# Antibody substitutions at the interface with an Azospirillum GYD family protein

The target is a GYD family protein from Azospirillum.

Target sequence: MATFIMLTRLIQGTKAPPKSTDKIRQQLAEQIGQNCPDVEWRSSFAVLGPYDFLDIFTAPGIDAAMRVATTVRASGYAHTEIWGASELHPIDAAVRTSDPLAE

Starting antibody Fv, numbered sequentially along each chain: VH: QVQLVQSGAEVKKPGASVKVSCKASGYNLRNYSTHWVRQAPGQGLEWMGWIILHTGKINYAQKVQGRVTMTADTSTSTAYMDLRSLRSDDTAVYYCARRPANTGMDVWGQGTTVTVSS VL: DIVMTQTPLSLSVTPGQPASISCKSSQSLLYFEDIYDLYWYLQKPGQPPQLLIYEASNRFSGVPDRFSGSGSGTDFTLKISRVEAEDVGIYYCMQDLQSPYTFGQGTKVEIK

This is the structural model for those sequences.
Amino acid sequence: MATFIMLTRLIQGTKAPPKSTDKIRQQLAEQIGQNCPDVEWRSSFAVLGPYDFLDIFTAPGIDAAMRVATTVRASGYAHTEIWGASELHPIDAAVRTSDPLAE
Amino acid sequence: QVQLVQSGAEVKKPGASVKVSCKASGYNLRNYSTHWVRQAPGQGLEWMGWIILHTGKINYAQKVQGRVTMTADTSTSTAYMDLRSLRSDDTAVYYCARRPANTGMDVWGQGTTVTVSS
Amino acid sequence: DIVMTQTPLSLSVTPGQPASISCKSSQSLLYFEDIYDLYWYLQKPGQPPQLLIYEASNRFSGVPDRFSGSGSGTDFTLKISRVEAEDVGIYYCMQDLQSPYTFGQGTKVEIK
């Protein structure tokens, strides 16, 4: 299972009131659950900046992650970007004692 | 064949709890939202909440917020609704229903009668 | 909360005659563009509710074409072109635009 970050922006000109944003999120989640049964949702955030939402999910590979992107784009009311991600390791004793330049 | 089969009728005293089960067959419970709706005797339908398993999101109706817990066990394909601190006005038939994307609640359980009496 | 108001609350209909049920919401049910979050359910005697119409006007799979939904904004209508004995029951409109999801009071349809 690999980690992916999905950034979503609602399509310009959508007239949904704030309460409709929750419904858009619910409907996308249902479509993803039906079309992408092999992905696992980890976190969801409303974000500041050029995107509306940041979601973190895991999937068995790129093809499954692309199916998530396709599902969101096919909905007709959102643009999405998906980034592959790897968790940054906390510094531990093994990392601190190893020196990439020594090898 | 898509179906939802609920647990049997329950008789409870005020202040007790009830846990209603809803077993899904013919589909993957994780792929659809599950809703709970109740109907008091001779009354209309009252929505209680939904759960979306693949995201872990839950939404409870404000009227039952704090007294209800909705859960599911994907290994047994069973959704649960636990209602605590029961009152006589919680006497109702409790339904579970599945909701696919872009449609309404298309499959309903048979209902579970919960009677709260002193 | 969005209040859903049905009229009439009861209908007595001669078999083969049309029936019409009104549902009014306390605020617009517009979700996106031309999509309204308005649904119609039928609860036959002794049965759970069953879906008839979704998104105001779309017939659910297996629902006879004598059932039709229409409307926009706050005003919606369910029509039955020719009422049959199997259509007896209580009809509910419902919104899922915002939590809590709410139903109308129901319209009981009976055969004369």
């Amino acid at each position: 299972m690999a980690t992916f970050i999905m950034l979503t922006r609602l399509i310009q000109g959508t007239k949904a009131p704030p309460k409709s944003t929750d419904k858009i999120r619910q409907q996308l989640a249902e479509q993803i659950g039906q079309n992408c049964p092999d992905v696992e949702w980890r976190s969801s955030f409303a974000v500041l900046g050029p995107y509306d939402f940041l979601d973190i999910f895991t999937a068995p590979g790129i093809d499954a992650a692309m199916r998530v992107a396709t599902t969101v784009r096919a909905s007709g009311y959102a643009h999405t970007e998906i980034w592959g991600a790897s968790e940054l390791h906390p510094i531990d004793a093994a990392v601190r004692t190893s020196d990439p330049l020594a090898e | 064949q898509v179906q939802l089969v609920q647990s049997g009728a329950e008789v409870k005293k005020p202040g007790a709890s009830v846990k209603v089960s809803c077993k899904a067959s013919g589909y993957n419970l994780r792929n659809y939202s599950t809703h709970w709706v109740r109907q008091a005797p001779g009354q209309g339908l009252e929505w209680m909440g939904w759960i979306i398993l693949h995201t872990g999101k839950i939404n409870y109706a404000q009227k039952v917020q704090g007294r209800v817990t909705m859960t599911a066990d994907t290994s047994t394909s069973t959704a649960y609704m636990d209602l605590r601190s029961l009152r006589s006005d919680d006497t109702a038939v409790y339904y579970c229903a599945r909701r696919p994307a872009n449609t309404g609640m298309d499959v309903w359980g048979q209902g579970t009668t919960v009677t709260v009496s002193s | 909360d969005i209040v859903m108001t049905q009229t009439p609350l009861s209908l007595s209909v001669t078999p083969g005659q049309p029936a019409s049920i009104s549902c009014k919401s306390s605020q617009s049910l517009l979700y996106f563009e031309d999509i309204y979050d308005l649904y119609w359910y039928l609860q036959k005697p002794g049965q759970p509710p069953q879906l008839l119409i979704y998104e105001a006007s779309n017939r659910f799979s297996g629902v006879p074409d004598r059932f039709s939904g229409s409307g926009s904004g706050t005003d919606f209508t369910l029509k039955i072109s020719r009422v049959e004995a199997e259509d007896v029951g209580i009809y509910y409109c419902m919104q899922d635009l915002q939590s809590p999801y709410t139903f109308g009071q129901g319209t009981k349809v009976e055969i004369k």

The structures and binding effects described here come from a structure prediction model, so they are plausible estimates and not measurements.

## The heavy-chain loops along the target helix

Heavy-chain A101N, in CDR-H3, is predicted to destabilize the complex relative to the starting design, our initial baseline. The alanine lies against target E30 and Q31, and its backbone hydrogen-bonds to target Q34. The asparagine mutant cannot be placed reliably, so we have no new contacts to inspect. My inference is that the loop runs close enough to the helix to leave room for a methyl group and little else.

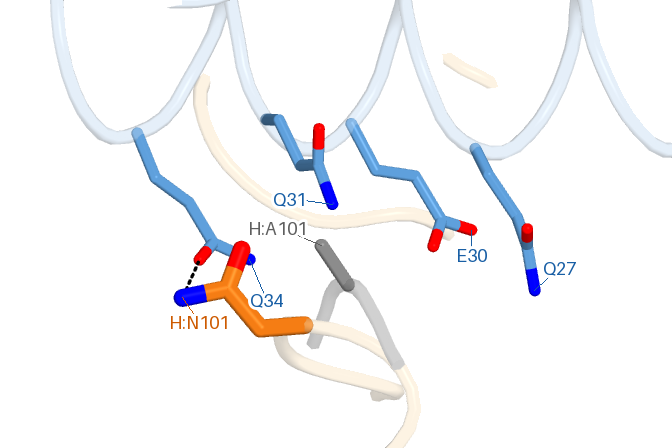
Heavy-chain A101N, with the old side chain in gray, the new one in orange, and target Q27, E30, Q31 and Q34 in blue. These views use one predicted model apiece and draw its polar contacts as dashes; the text counts only contacts that most of the models share.

In CDR-H2, the heavy-chain H54S mutant is expected to be a weaker binder. The histidine ring rests on target I32 and G33, where the glycine leaves the helix surface open to a flat side chain. With serine, the binding geometry becomes uncertain. Presumably a small polar residue cannot cover the surface that the ring does, and the baseline keeps its histidine.

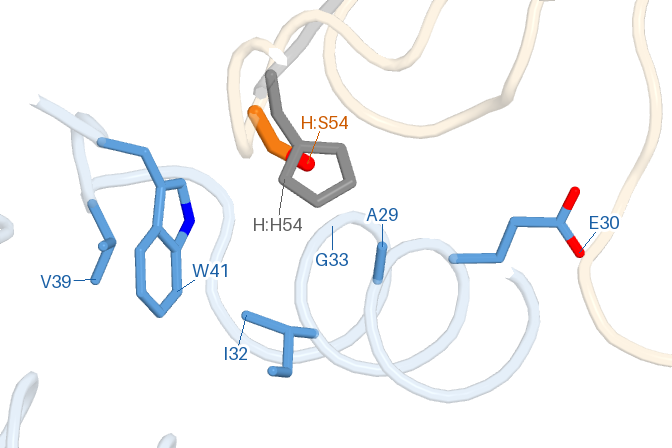
Heavy-chain H54S beside target A29, E30, I32, G33, V39 and W41.

Heavy-chain S33P, in CDR-H1, also gives a weaker predicted binder. The serine both touches target E30 and hydrogen-bonds to it. Proline has no donor to offer a carboxylate, and it restricts the backbone as well. Either could matter, but without a dependable structure of the mutant we cannot separate them.

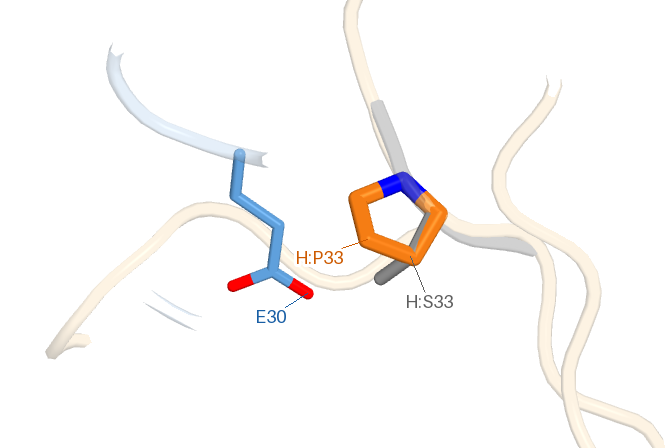
Heavy-chain S33P laid onto the baseline pose, with target E30.

## CDR-L1 and the target loop

The light-chain substitution F32E is predicted to destabilize the complex. The phenylalanine sits against target Y77, in a loop outside the helix, whereas the glutamate mutant has no well-defined placement. A carboxylate is costly to take out of water and is probably a poor replacement for a nonpolar surface beside a tyrosine ring. The starting design remains the baseline.

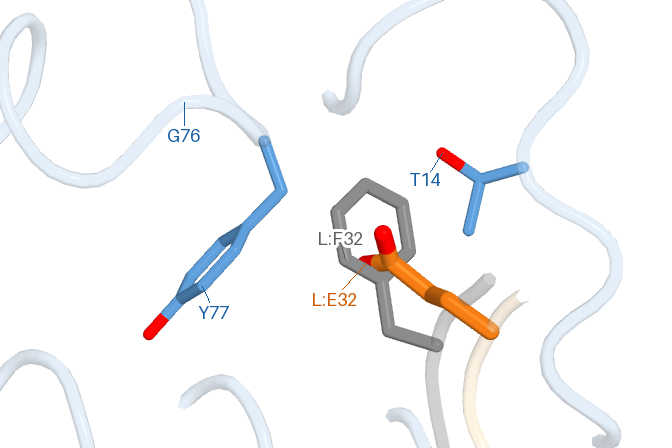
Light-chain F32E superimposed on the baseline pose, with target T14, G76 and Y77.

## The heavy chain around target E30 and Q34

Heavy-chain I52F, in CDR-H2, is predicted to stabilize the complex greatly. Isoleucine contacts target Q26 and A29, while phenylalanine lies farther along the helix, over A29 and E30. A broad ring plausibly suits the shallow surface formed by an alanine and the methylenes of a glutamate.

The surroundings adjust too. Heavy-chain H54 gains a hydrogen bond to target W41, light-chain L30 meets target K15, and heavy-chain K57 comes near the similarly charged target R25. Heavy-chain S33 loses its packing against target E30, heavy-chain T55 leaves target W41, and light-chain Y101 loses its hydrogen bond to target Q26. The benefit may therefore reflect a reseating of the antibody as well as the ring itself. F52 enters the baseline.

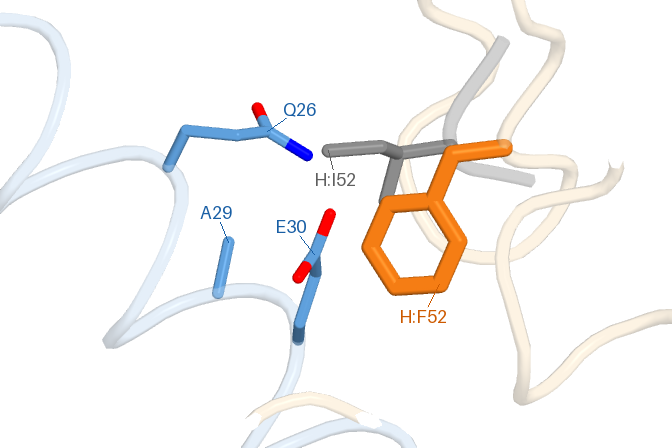
Heavy-chain I52F with target Q26, A29 and E30.

On that background, heavy-chain R99W in CDR-H3 is expected to make a much weaker binder. The arginine forms a salt bridge with target E30, although it also lies near the positive charge of target K23. Tryptophan would remove that repulsion, but it gives up the salt bridge and brings a rigid, bulky ring. No convincing arrangement emerges for this mutant, and I suspect both the lost charge and crowding.

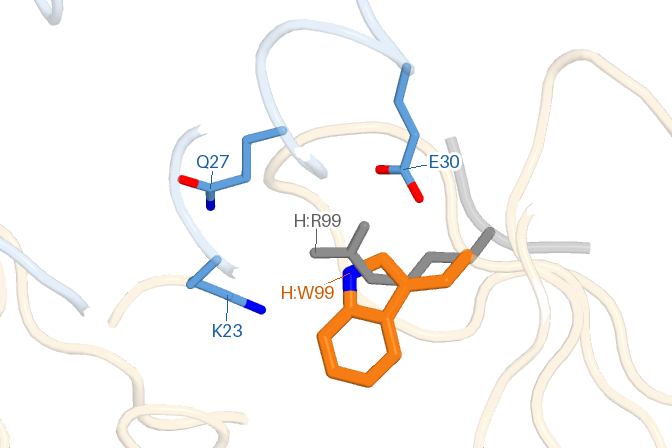
Heavy-chain R99W with target K23, Q27 and E30.

Next door, heavy-chain P100D is predicted to stabilize the complex by a wide margin. Proline only grazes target Q34, whereas aspartate hydrogen-bonds to it, and a carboxylate is a good acceptor for a glutamine amide. That bond is the likeliest explanation, though freeing the backbone from proline may contribute. The hydrogen bond from heavy-chain H54 to target W41 disappears, but the baseline advances and now carries F52 and D100.

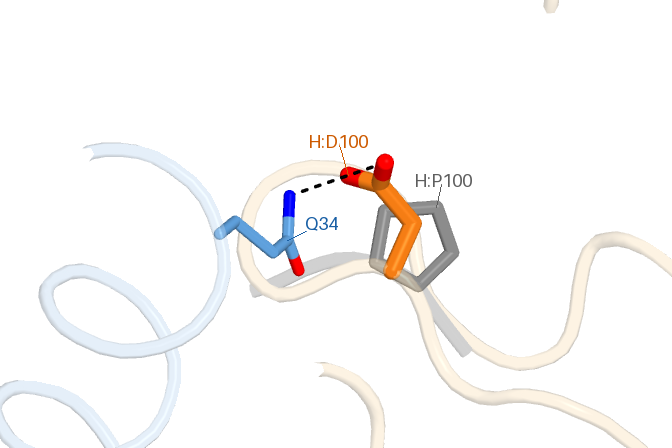
Heavy-chain P100D next to target Q34.

With heavy-chain Y32D, in CDR-H1, we expect a far weaker binder. The tyrosine leans on target Q34, and the aspartate mutant cannot be positioned with any assurance. Losing the ring probably removes support for the glutamine, and a further negative charge in the neighborhood of heavy-chain D100 may also be unwelcome. A side chain that suits a target residue from one position need not suit it from another.

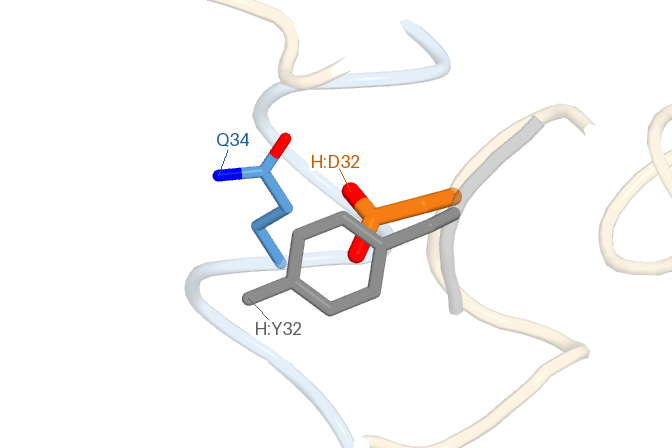
Heavy-chain Y32D laid onto the baseline pose, with target Q34.

## The light chain at target Y77

Light-chain F32V is predicted to leave the stability of the complex about the same. In the current baseline, phenylalanine touches target T14, G76 and Y77. Valine retains only the Y77 contact, while light-chain L30 picks up target P17. Taken with the glutamate mutant, this suggests that nonpolar character matters more here than aromaticity. With no clear gain, the baseline keeps phenylalanine.

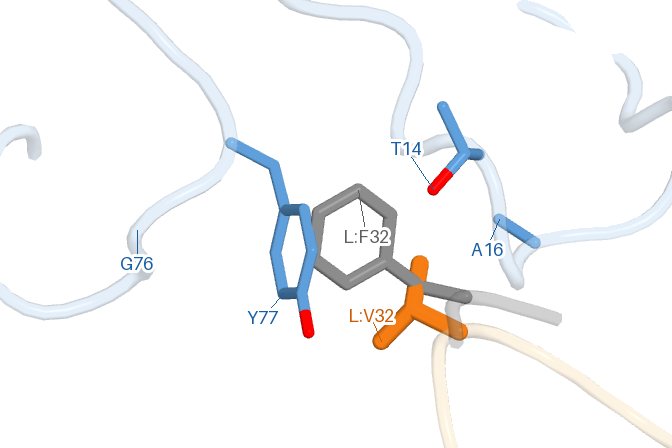
Light-chain F32V among target T14, A16, G76 and Y77.

## Polar contacts in CDR-H3

Heavy-chain D100T is predicted to destabilize the complex. The aspartate's hydrogen bond to target Q34 gives way to a glancing contact. Nearby, target Q27 gains a hydrogen bond from heavy-chain N102 and loses the one to the backbone of heavy-chain A101. Threonine can hydrogen-bond in principle, but like proline it fails to engage Q34 here, so the geometry or charge of aspartate seems to count for more than polarity alone. D100 stays.

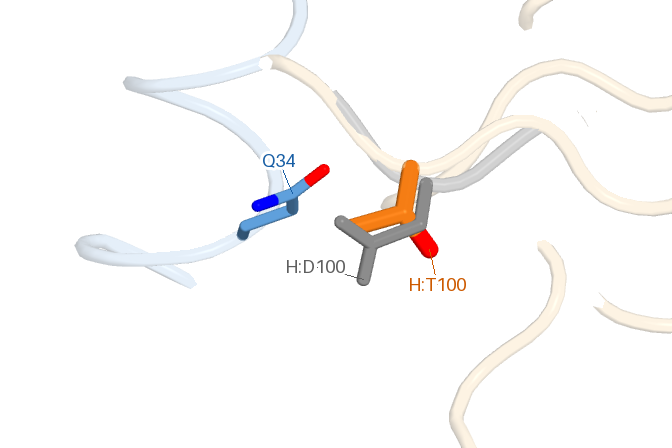
Heavy-chain D100T beside target Q34.

The heavy-chain R99G mutant is expected to be a weaker binder than the baseline. Arginine now hydrogen-bonds to target Q27 as well as pairing with E30, and glycine gives up both for a faint contact with target Q34. Heavy-chain S33 also loses its hydrogen bond to E30, although heavy-chain H54 gains packing and a hydrogen bond with target W41. Since both a large and a tiny replacement fare badly, arginine's polar contacts appear to outweigh its proximity to target K23.

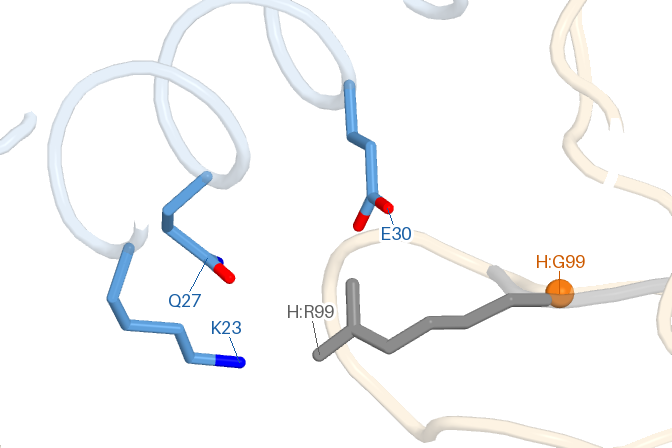
Heavy-chain R99G with target K23, Q27 and E30.

## CDR-L1 near target A16

Light-chain L30F makes essentially no difference to predicted binding. Leucine just brushes target A16, and phenylalanine finds no persistent contact with the target. Extra hydrophobic surface presumably earns nothing when there is no partner to bury it against, and leucine is retained.

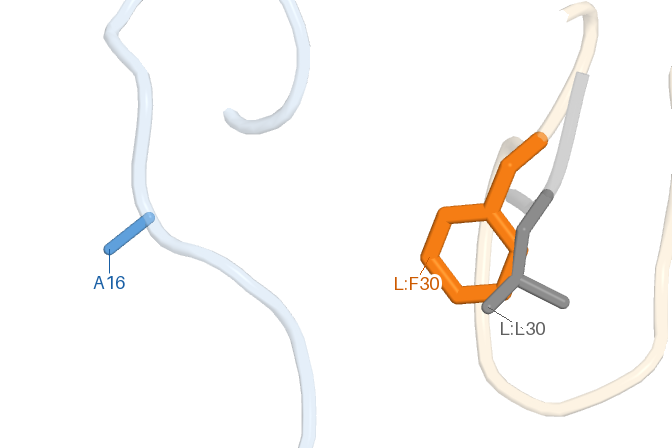
Light-chain L30F near target A16.

## The heavy chain over the helix and target W41

Heavy-chain A101Q is predicted to destabilize the complex severely. Glutamine keeps alanine's contacts with target E30 and Q31 and its backbone hydrogen bond to Q34, and even adds packing against Q34. Heavy-chain R99 also settles against target E30. However, the backbone hydrogen bond to target Q27 is lost, as is the bond between heavy-chain S33 and target E30. As with asparagine, I read this as a side chain too large for its place, adding contact while disturbing the hydrogen bonds around it.

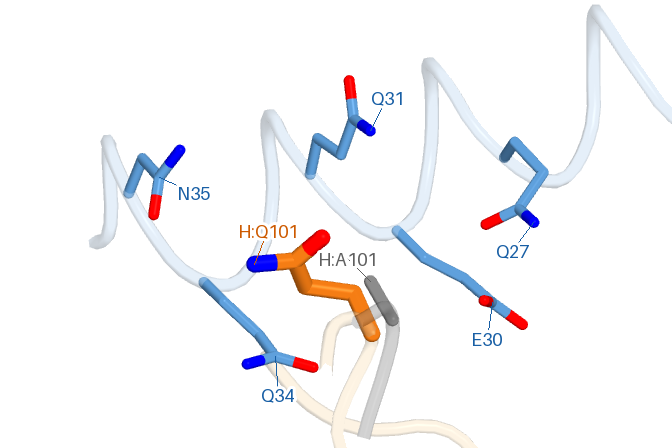
Heavy-chain A101Q with target Q27, E30, Q31, Q34 and N35.

Heavy-chain H54F is expected to give a stronger binder. In this baseline histidine contacts only target G33, whereas phenylalanine reaches I32, G33, V39 and W41. Heavy-chain N31 also gains a hydrogen bond to the backbone of target G33. This largely nonpolar patch, spanning the helix and a neighboring strand, probably prefers a hydrophobic ring, which would also account for the poor showing of serine. F54 joins the baseline.

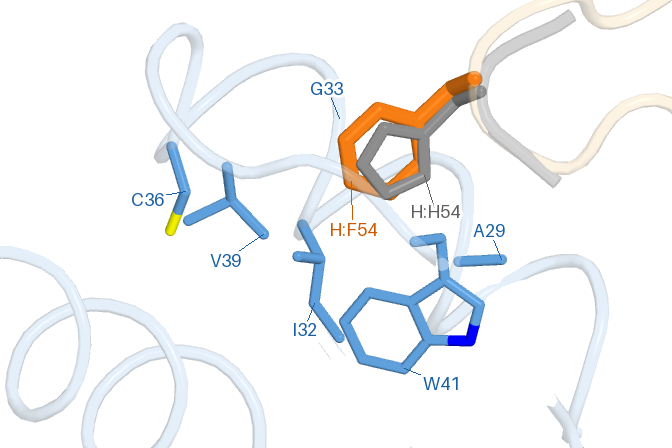
Heavy-chain H54F with target A29, I32, G33, C36, V39 and W41.

The heavy-chain substitution S33D is predicted to destabilize the complex. Aspartate touches target E30, but replaces serine's hydrogen bond with a close approach of negative charges. Elsewhere, light-chain L30 gains contact with target K15, and light-chain Y31 loses its hydrogen bond to target Y77. Proline and aspartate both lack serine's hydroxyl, so a need for a donor fits both results, with repulsion a likely added cost here. Serine stays.

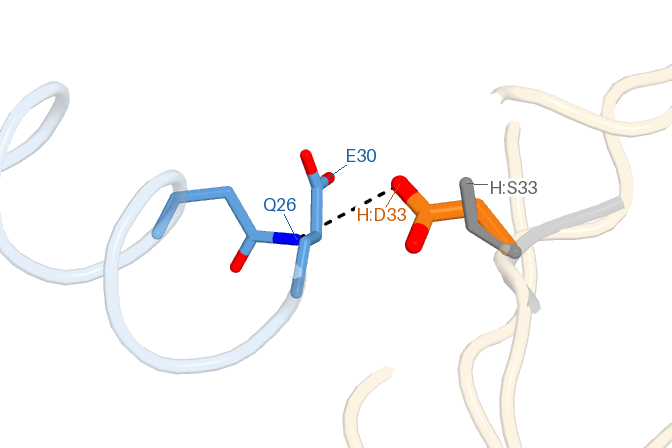
Heavy-chain S33D with target Q26 and E30.

## The whole interface

The best design of the series carries heavy-chain I52F, H54F and P100D, with the light chain unchanged, and is expected to be a much stronger binder than the start.

Its sequence is: VH: QVQLVQSGAEVKKPGASVKVSCKASGYNLRNYSTHWVRQAPGQGLEWMGWIFLFTGKINYAQKVQGRVTMTADTSTSTAYMDLRSLRSDDTAVYYCARRDANTGMDVWGQGTTVTVSS VL: DIVMTQTPLSLSVTPGQPASISCKSSQSLLYFEDIYDLYWYLQKPGQPPQLLIYEASNRFSGVPDRFSGSGSGTDFTLKISRVEAEDVGIYYCMQDLQSPYTFGQGTKVEIK

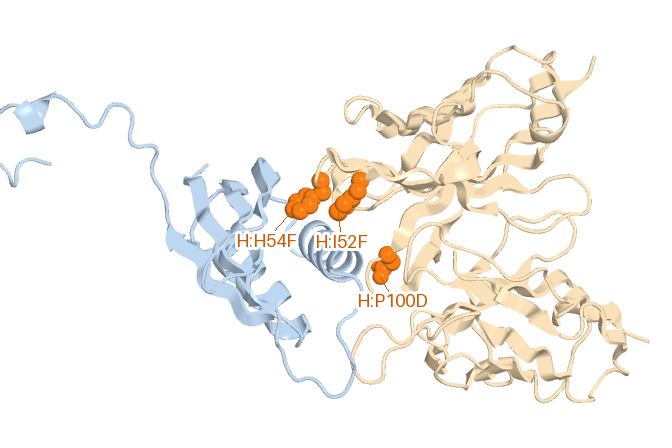
The whole final complex, with the target in pale blue, the antibody in pale orange, and the side chains of heavy-chain I52F, H54F and P100D as orange spheres.

In this confidently modelled complex, the antibody mainly grips the target's helical stretch from K23 to Q34. At one end, light-chain D37 and D96 form salt bridges with target K23, light-chain Y31 lies against target K23, I24, Q27 and Y77, and heavy-chain W50 covers target Q26. None of these positions is varied, so their importance rests on the model alone.

Along the rest of the helix, the predictions favor phenylalanine at heavy-chain 52, over target A29 and E30, and at heavy-chain 54, on the patch running from target I32 and G33 to V39 and W41. Target E30 is best served by a small donor at heavy-chain 33 and an arginine at 99. Target Q34 is best served by a tyrosine ring at heavy-chain 32 and an aspartate at 100, with a small alanine at 101 letting the backbone approach the helix. Light-chain 32 accepts either phenylalanine or valine, and a ring at light-chain 30 adds nothing.

The predictions argue against acidic residues at heavy-chain 32 and 33 or light-chain 32, proline at heavy-chain 33 or 100, threonine at heavy-chain 100, and a small polar residue at heavy-chain 54. They also disfavor giving up the heavy-chain R99 salt bridge or enlarging heavy-chain A101, even when the larger side chain touches more of the target.